# Minibinder variants against a bacterial methylated-DNA--protein-cysteine methyltransferase

The target was a bacterial methylated-DNA--protein-cysteine methyltransferase, possibly one domain of it: MNAAAPSEVRSIDWYESPVGPLIARATDSALCGLSFCDADRLQERLHELRERHAMTLQAGSNRVLNDLRVQLAEYFAGQRQTFTMSLRSPGTPFQERVWAALCEIPYGETWSYLQLAVRIGDALATRAVGYANGANPIAIVIPCHRVINADGGDGGYGGGLWRKRILLDLERGQGSLAL

The starting minibinder had 67 residues: MTRRQRRRLDRKRQRASELLEMLIAHIDAYPDDEEEREEWEERLRELLRRWLEALRAIVEEKARIRQ

Predicted starting complex, target first:
């Protein structure tokens, strides 16, 4: 029973942003999720929370979420290129390799899906890499928006291509965005 | 932004936060009894709908202020 076990408390809060409202969740030590609040993705995320009965959920902020709020404001203002909070994003071993490689893509740069597949050691896995890229639980901070098609096309983005373009334009020096 | 606009925006923000609290509490109240799950799911969808509407209202109000 969840109340009897040492349970990890996850705080859940929301933020306004230039790319629309964001919902974030964190333990007291690590960021676990950052998502756009579109109905199609959010219902799936809330379903995942229900399936993880062993944790205590709490609306409101914590130390990690307070840091995230500040760092997102700095990021959208064009004043921050890297995020410093610890991340906790369990997935399959393949997903975790992809997400770790995503974090290696420098601010202001992009990789193709093929480059990402090569980076994780499996040049033949471009479609699977794209799928794992789309399964990223921590948008922006794990920079899946920095992966594009080899021909320069945007590819896909779970938050919609309009958001991907805003994020890429910001990182390319196209201006700062106020929160 | 006028004081009236700021007050309206702040009320919408407070409403969104209140709905998130309700949504999280409802998720935590998942019923053991399968007979209660269908009603619980319907209420979850309703709370989610209301919360998303509250968020959209904030976006729309900010767009109006910028015009």
């Amino acid at each position: 029973m969840n109340a009897a076990a040492p349970s990890e408390v996850r705080s859940i809060d929301w933020y306004e942003s230039p790319v629309g409202p964001l919902i974030a969740r964190a333990t007291d030590s690590a960021l676990c999720g950052l998502s756009f609040c579109d109905a199609d993705r959010l219902q799936e995320r809330l379903h995942e929370l229900r399936e993880r009965h062993a944790m205590t959920l709490q609306a409101g902020s914590n130390r990690v979420l307070n840091d995230l709020r500040v760092q997102l404001a700095e990021y959208f203002a064009g004043q921050r290129q890297t995020f410093t909070m610890s991340l906790r994003s369990p997935g399959t071993p393949f997903q975790e390799r992809v997400w770790a490689a995503l974090c290696e893509i420098p601010y202001g740069e992009t990789w193709s899906y093929l480059q990402l597949a090569v980076r994780i050691g499996d040049a033949l896995a471009t479609r699977a890499v794209g799928y794992a890229n789309g399964a990223n639980p921590i948008a922006i901070v794990i920079p899946c928006h920095r992966v594009i098609n080899a021909d320069g096309g945007d590819g896909g983005y779970g938050g919609g291509l309009w958001r991907k373009r805003i994020l890429l334009d910001l990182e390319r020096g196209q201006g700062s965005l106020a929160l | 932004m006028t004081r009236r606009q700021r007050r309206r925006l702040d009320r919408k923000r407070q409403r969104a936060s209140e709905l998130l609290e309700m949504l999280i509490a409802h998720i935590d109240a998942y019923p053991d009894d399968e007979e209660e799950r269908e009603e619980w799911e319907e209420r979850l969808r309703e709370l989610l709908r209301r919360w998303l509407e509250a968020l959209r209202a904030i976006v729309e109000e900010k767009a109006r202020i910028r015009q």

No binding measurements enter this account; every structure and every outcome was predicted by computation.

1. We begin with I27L/I58W, whose predicted effect was strongly negative. In the parent sequence, meaning the best design so far, Ile27 on binder helix 1 rested against target Leu46 and Arg50, while Ile58 on helix 2 touched target Trp14 and Glu16. The mutant could not be placed reliably on the target. A bulky indole at position 58 may have been hard to accommodate, but leucine also changed the branching at 27, so neither mutation could be blamed alone.

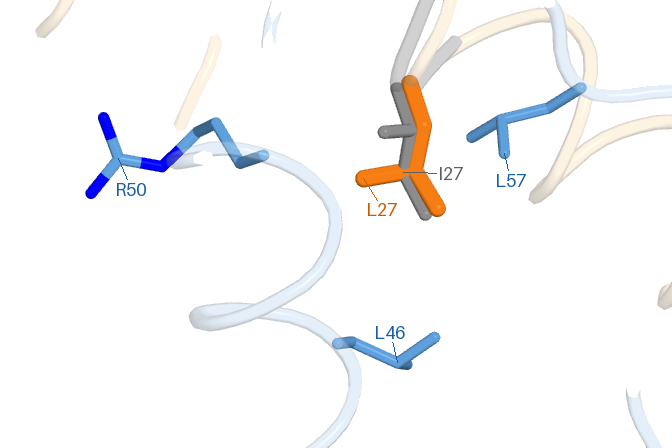
I27L is overlaid on the parent's pose near target Leu46, Arg50 and Leu57, with the old side chain gray, the new one orange and target residues blue. Here and below, any dashes link polar atoms that lie close in one sampled model; a bond that most other predictions lack is treated as absent in the text.

2. The design S17V/L55M was far inferior by the score. Binder Ser17, on helix 1, had made a hydrogen bond to target Trp14, and Leu55, on helix 2, had nestled against target Trp14, Pro21 and Cys37. No dependable binding geometry emerged afterward. Valine lacks serine's hydroxyl, and methionine is longer and more flexible than leucine, so either could have disturbed the fit around that tryptophan.

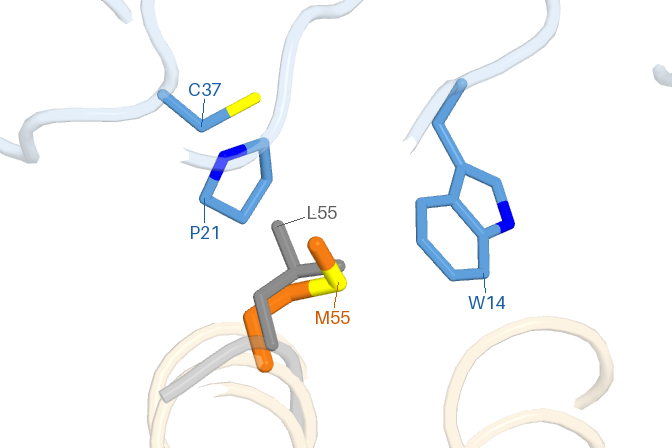
L55M is superimposed on the parent's pose beside target Trp14, Pro21 and Cys37.

3. Next came I27M alone, which was predicted to be tolerated, although without a gain it was not kept. The side chain exchanged its contacts with target Leu46 and Arg50 for one with Leu57. Elsewhere, binder Glu41 and Leu44 reached target His47, and binder Arg45 gained a backbone hydrogen bond with target Gln43. In return, binder Ser17 lost its bond to Trp14, and binder Leu20 let go of target Ile12 and Asp13. These gains and losses may have roughly cancelled.

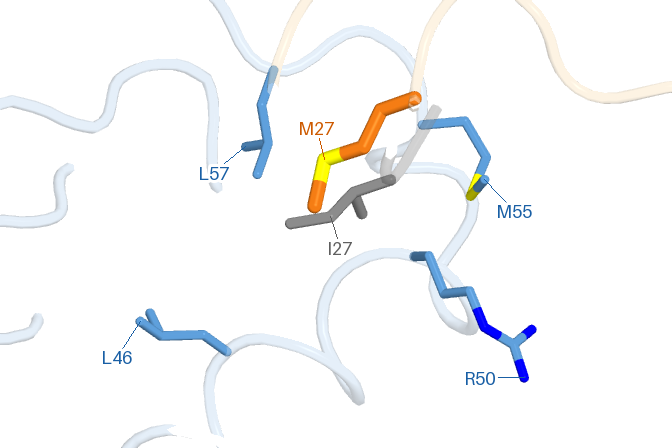
I27M is shown with target Leu46, Arg50, Met55 and Leu57.

4. R13F/L52N was predicted to be severely damaging. Arg13 on binder helix 1 had formed a salt bridge with target Glu16, and Leu52 on helix 2 had lain against target Cys37 and Ala39. The mutant's placement was uncertain, so we can reason only from chemistry. Phenylalanine removed a positive charge beside an acid, while asparagine put a polar amide where a hydrophobic contact had been. Both were plausible costs.

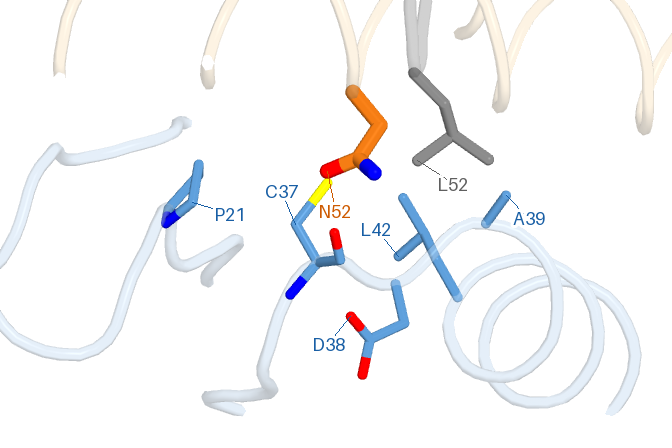
L52N appears among target Pro21, Cys37, Asp38, Ala39 and Leu42.

5. With I24Y/E41Y, the predicted effect was large and negative. Ile24 on binder helix 1 had fitted against Ile12, Leu57 and Ala59 on the target's strands, and Glu41 on helix 2 had paired its charge with target Arg50. The prediction gave no trustworthy complex for the two tyrosines. Crowding of the hydrophobic patch, loss of the salt bridge, or both might explain the result.

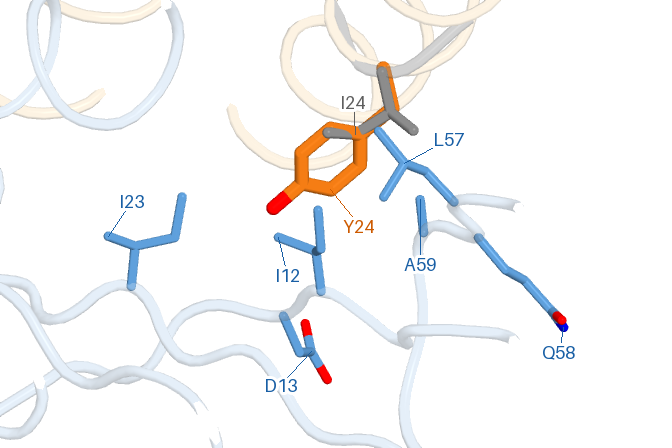
I24Y is laid over the parent's pose, with target residues including Ile12, Leu57 and Ala59.

6. L55Y/I58V, both on helix 2, was superior by the score and became the parent sequence. Binder Tyr55 retained leucine's contacts with target Trp14 and Pro21, traded Cys37 for Glu16, and made a hydrogen bond to the backbone of the target's Ser17. The smaller Val58 still touched Glu16 but no longer reached Trp14. Binder Trp51 picked up target Pro21, while binder Tyr30 and Leu48 lost target His53 and Leu46, respectively. It is tempting to credit the new hydrogen bond, but this comparison did not separate the two mutations.

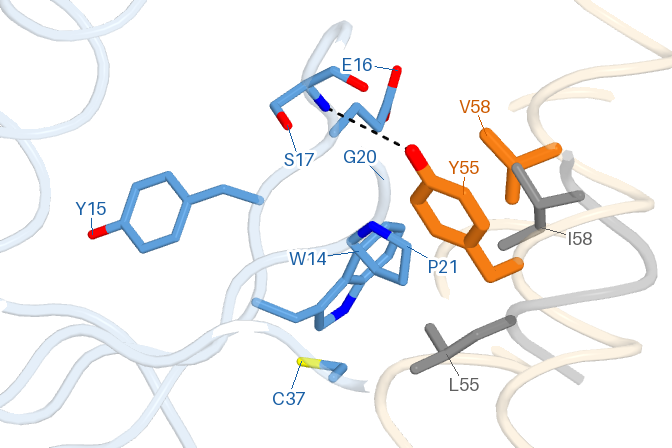
L55Y/I58V is drawn with target residues including Trp14, Glu16, Ser17, Pro21 and Cys37.

7. On that parent sequence, A16L/Y55T was predicted to be highly damaging. Binder Ala16, on helix 1, and Tyr55 had both touched target Trp14, and the mutant had no well-defined position on the target. Leucine may have been too large for the alanine's space, while threonine was probably too short to reproduce tyrosine's packing and its reach to the target backbone.

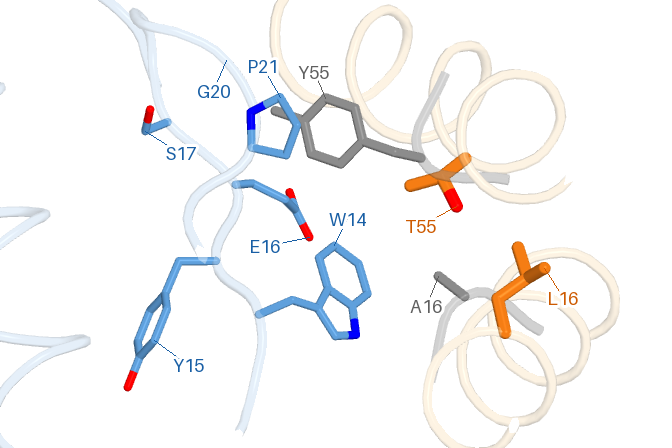
A16L/Y55T is mapped onto the parent's pose near target Trp14, Glu16, Ser17 and Pro21.

8. I27W/W51L came out far inferior to the parent sequence by the score. Trp51 on binder helix 2 had spread across target Trp14, Pro21, Ile23 and Cys37, a surface that leucine would be unlikely to cover. Position 27, meanwhile, acquired a large ring where isoleucine had met target Leu46 and Arg50. The modelled complex was too uncertain to show whether a gap, crowding or something else was responsible.

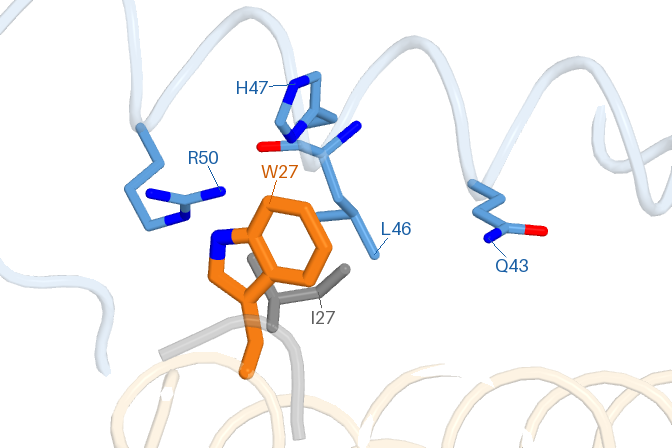
I27W is seen with target Gln43, Leu46, His47 and Arg50.

9. For the single mutation E21F on helix 1, the predicted effect was negative. Binder Glu21 had touched target Ala59, and phenylalanine did the same, so the contacts did not explain the decline. Adding hydrophobic surface at this position brought no reward, and the glutamate stayed.

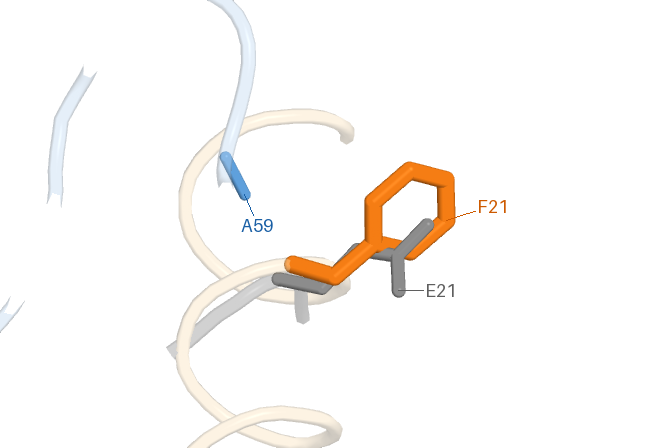
E21F is shown next to target Ala59.

10. The pair I27W/Y55D had a strongly negative predicted effect. Binder Ile27 had leaned on target Leu46 and Arg50, and Tyr55 on target Trp14, Glu16 and Pro21, but no reliable contacts could be assigned to their replacements. Aspartate would remove aromatic packing and bring a negative charge near Glu16. Tryptophan at 27 again came with a partner mutation, which left its own effect unresolved.

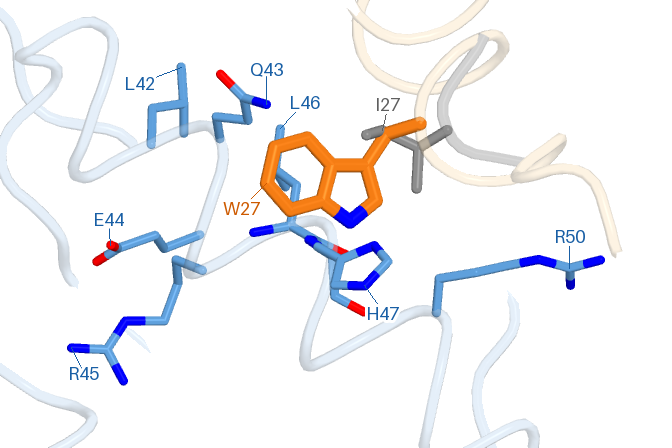
I27W is overlaid on the parent's pose alongside target residues including Gln43, Leu46, His47 and Arg50.

11. S17I by itself was predicted to be severely damaging. It replaced the binder hydroxyl that had bonded to target Trp14 with a larger, branched hydrocarbon, and the binder no longer took up a convincing position. Recall, however, that I27M lost the same hydrogen bond and was tolerated. Bulk near Trp14 may therefore have mattered as much as the missing bond, a reading also consistent with the earlier design containing S17V.

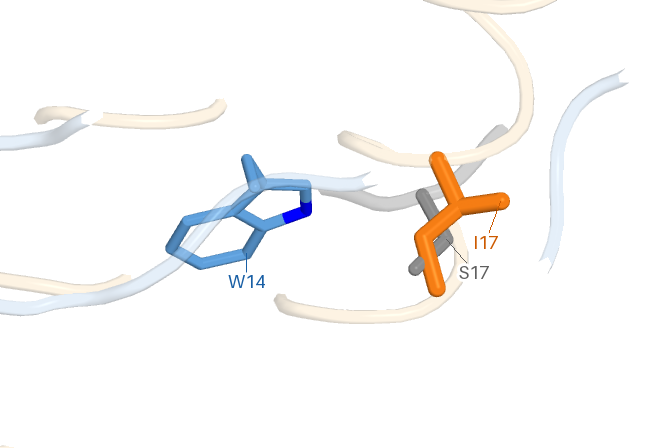
S17I is pictured beside target Trp14.

12. By the score, L44R/Y55K was greatly inferior. Leu44 on binder helix 2 had touched target Gln43, while Tyr55 had covered target Trp14, Glu16 and Pro21. One might expect lysine to pair with Glu16, but no credible complex was obtained. Both mutations put flexible, charged side chains at packing positions, where shedding water may have cost more than any new interaction repaid.

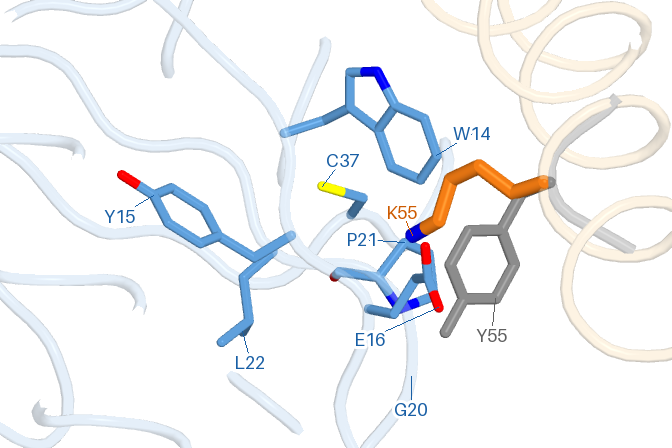
Y55K is superimposed on the parent's pose near target Trp14, Glu16, Pro21 and Cys37.

13. L44F/V59E, both on helix 2, was predicted to be advantageous, and both mutations were carried forward. Binder Phe44 kept the contact with target Gln43 and extended to Leu46, while binder Glu41 gained a hydrogen bond to Gln43. Val59 had made no consistent target contact in the parent sequence, and Glu59 now sat near target Glu16, a pairing of like charges that is normally unfavorable. Broader packing by the ring may have outweighed that repulsion, although neither mutation was tested alone.

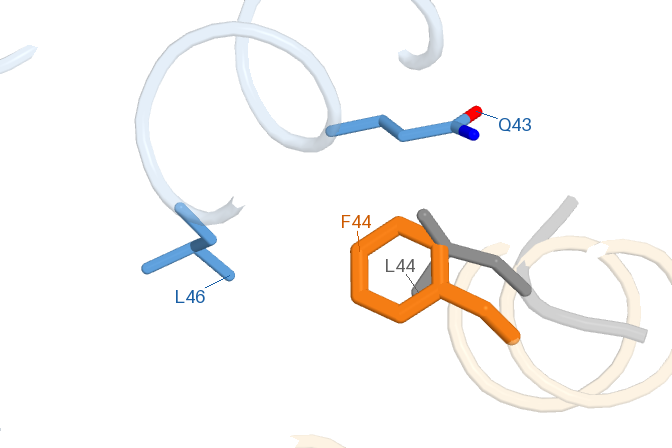
L44F is drawn with target Gln43 and Leu46.

14. Y55L restored the starting residue, and its predicted effect was positive, making this design the parent sequence. By then, binder Tyr55 had been touching target Trp14, Glu16, Gly20 and Pro21 without its earlier hydrogen bond. Leucine returned to Trp14, Pro21 and Cys37, a largely nonpolar patch that may have suited it better. Binder Arg13 shifted its packing from target Trp14 to Glu16, and binder Ile24 gained target Gln58 and Ala59. Binder Glu41 lost its bond to Gln43, and binder Leu48 left target Ala39. In hindsight, I58V may have supplied the gain in design 6, though the background had changed since then.

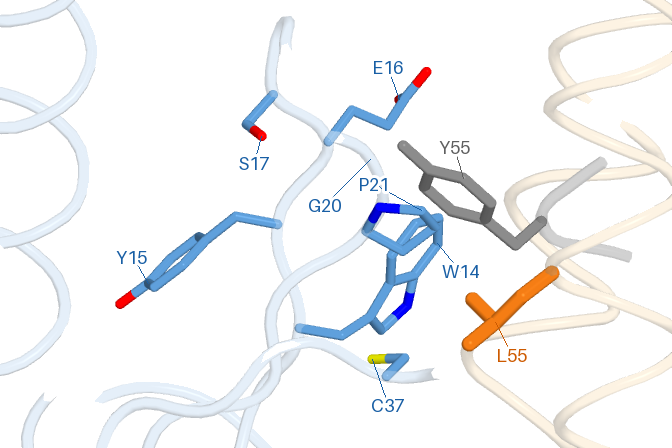
Y55L appears with target residues including Trp14, Glu16, Gly20, Pro21 and Cys37.

15. D28N, on helix 1, was about equivalent by the score and was not adopted. Binder Asp28 had touched target Leu57 and made a hydrogen bond to its backbone, and asparagine preserved both interactions. This suggested that size and hydrogen bonding mattered more here than the negative charge.

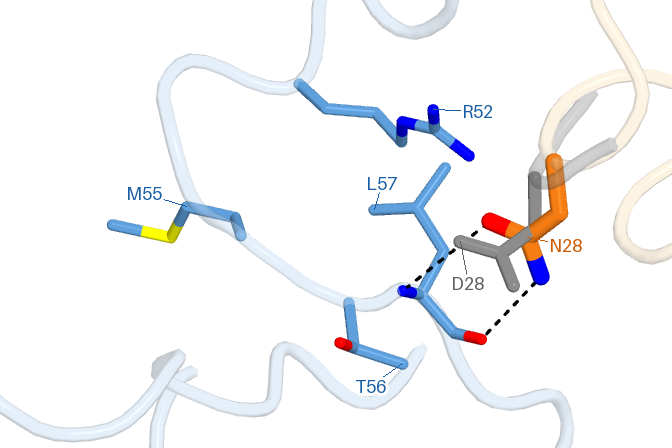
D28N is shown with target Arg52, Met55, Thr56 and Leu57.

16. L20W/I24M, both on helix 1, was predicted to be strongly damaging. Binder Trp20 kept leucine's contacts with target Asp13 and Trp14 and added Ile12 and Ile23. Met24 held on to target Ile12 and Ala59 but gave up Leu57 and Gln58. Although binder Trp51 gained Trp14, binder Ser17 lost its hydrogen bond to that residue, and binder Glu21 and Ile27 lost target Ala59 and Leu46, respectively. Binder Glu41 also came near the like-charged target Glu51. The new side chains may have displaced the helix, so that wider contact at one position came at the expense of its neighbors.

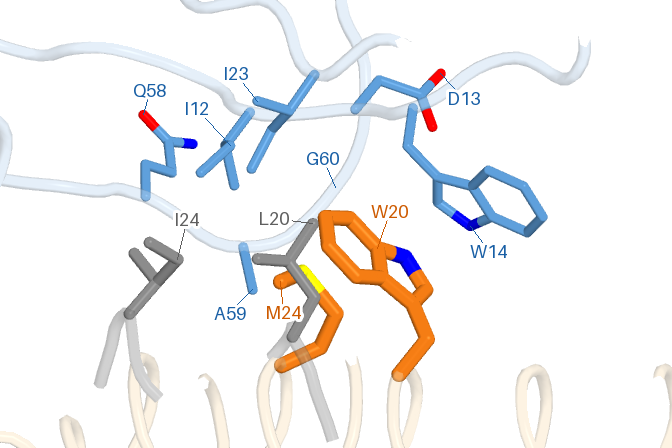
L20W/I24M is seen with target residues including Ile12, Asp13, Trp14, Ile23 and Ala59.

The best sequence overall was design 14, which differed from the start by L44F/I58V/V59E. It was far superior to the start by the score, and its interface was predicted with confidence.

Its sequence was: MTRRQRRRLDRKRQRASELLEMLIAHIDAYPDDEEEREEWEERFRELLRRWLEALRAVEEEKARIRQ

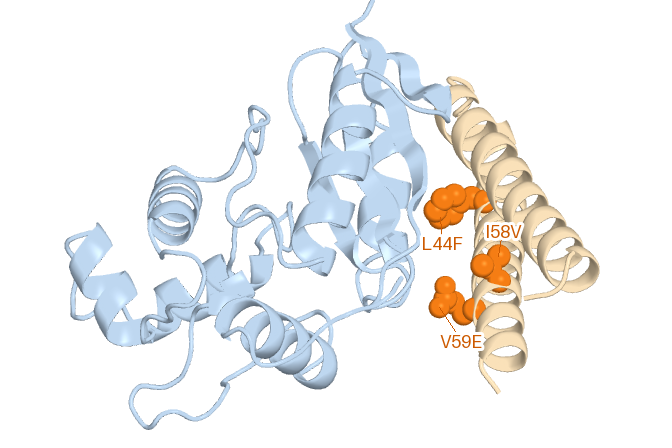
The whole final complex is shown with the target pale blue, the binder pale orange and the side chains of L44F/I58V/V59E as orange spheres.

So what does this target want from a binder? Around target Trp14, the predictions favored small residues at binder positions 16 and 17, with the clearest evidence for serine at 17. Medium-sized aliphatic side chains accompanied them: Leu20 and Ile24 on the target's strands, and Leu55 against Trp14, Pro21 and Cys37. Binder Trp51 covered target Ile23 and Cys37, while target Glu16 received salt bridges from binder Arg13 and Lys62, with the compact Val58 alongside.

Along the target helix from Gln43 to Arg50, the favored design presented Ile27 and the aromatic Tyr30, Trp40 and Phe44. There was room for methionine at 27, and either aspartate or asparagine at 28 could bond to the backbone of target Leu57. Binder Glu59 was retained without evidence that it helped on its own.

The predictions argued directly against isoleucine at binder position 17 and phenylalanine at 21. Less certainly, because those mutations came in pairs, they disfavored extra bulk at 16, 20, 24 or 27, short polar or charged residues at 55, and the loss of Arg13, Trp51 or Leu52.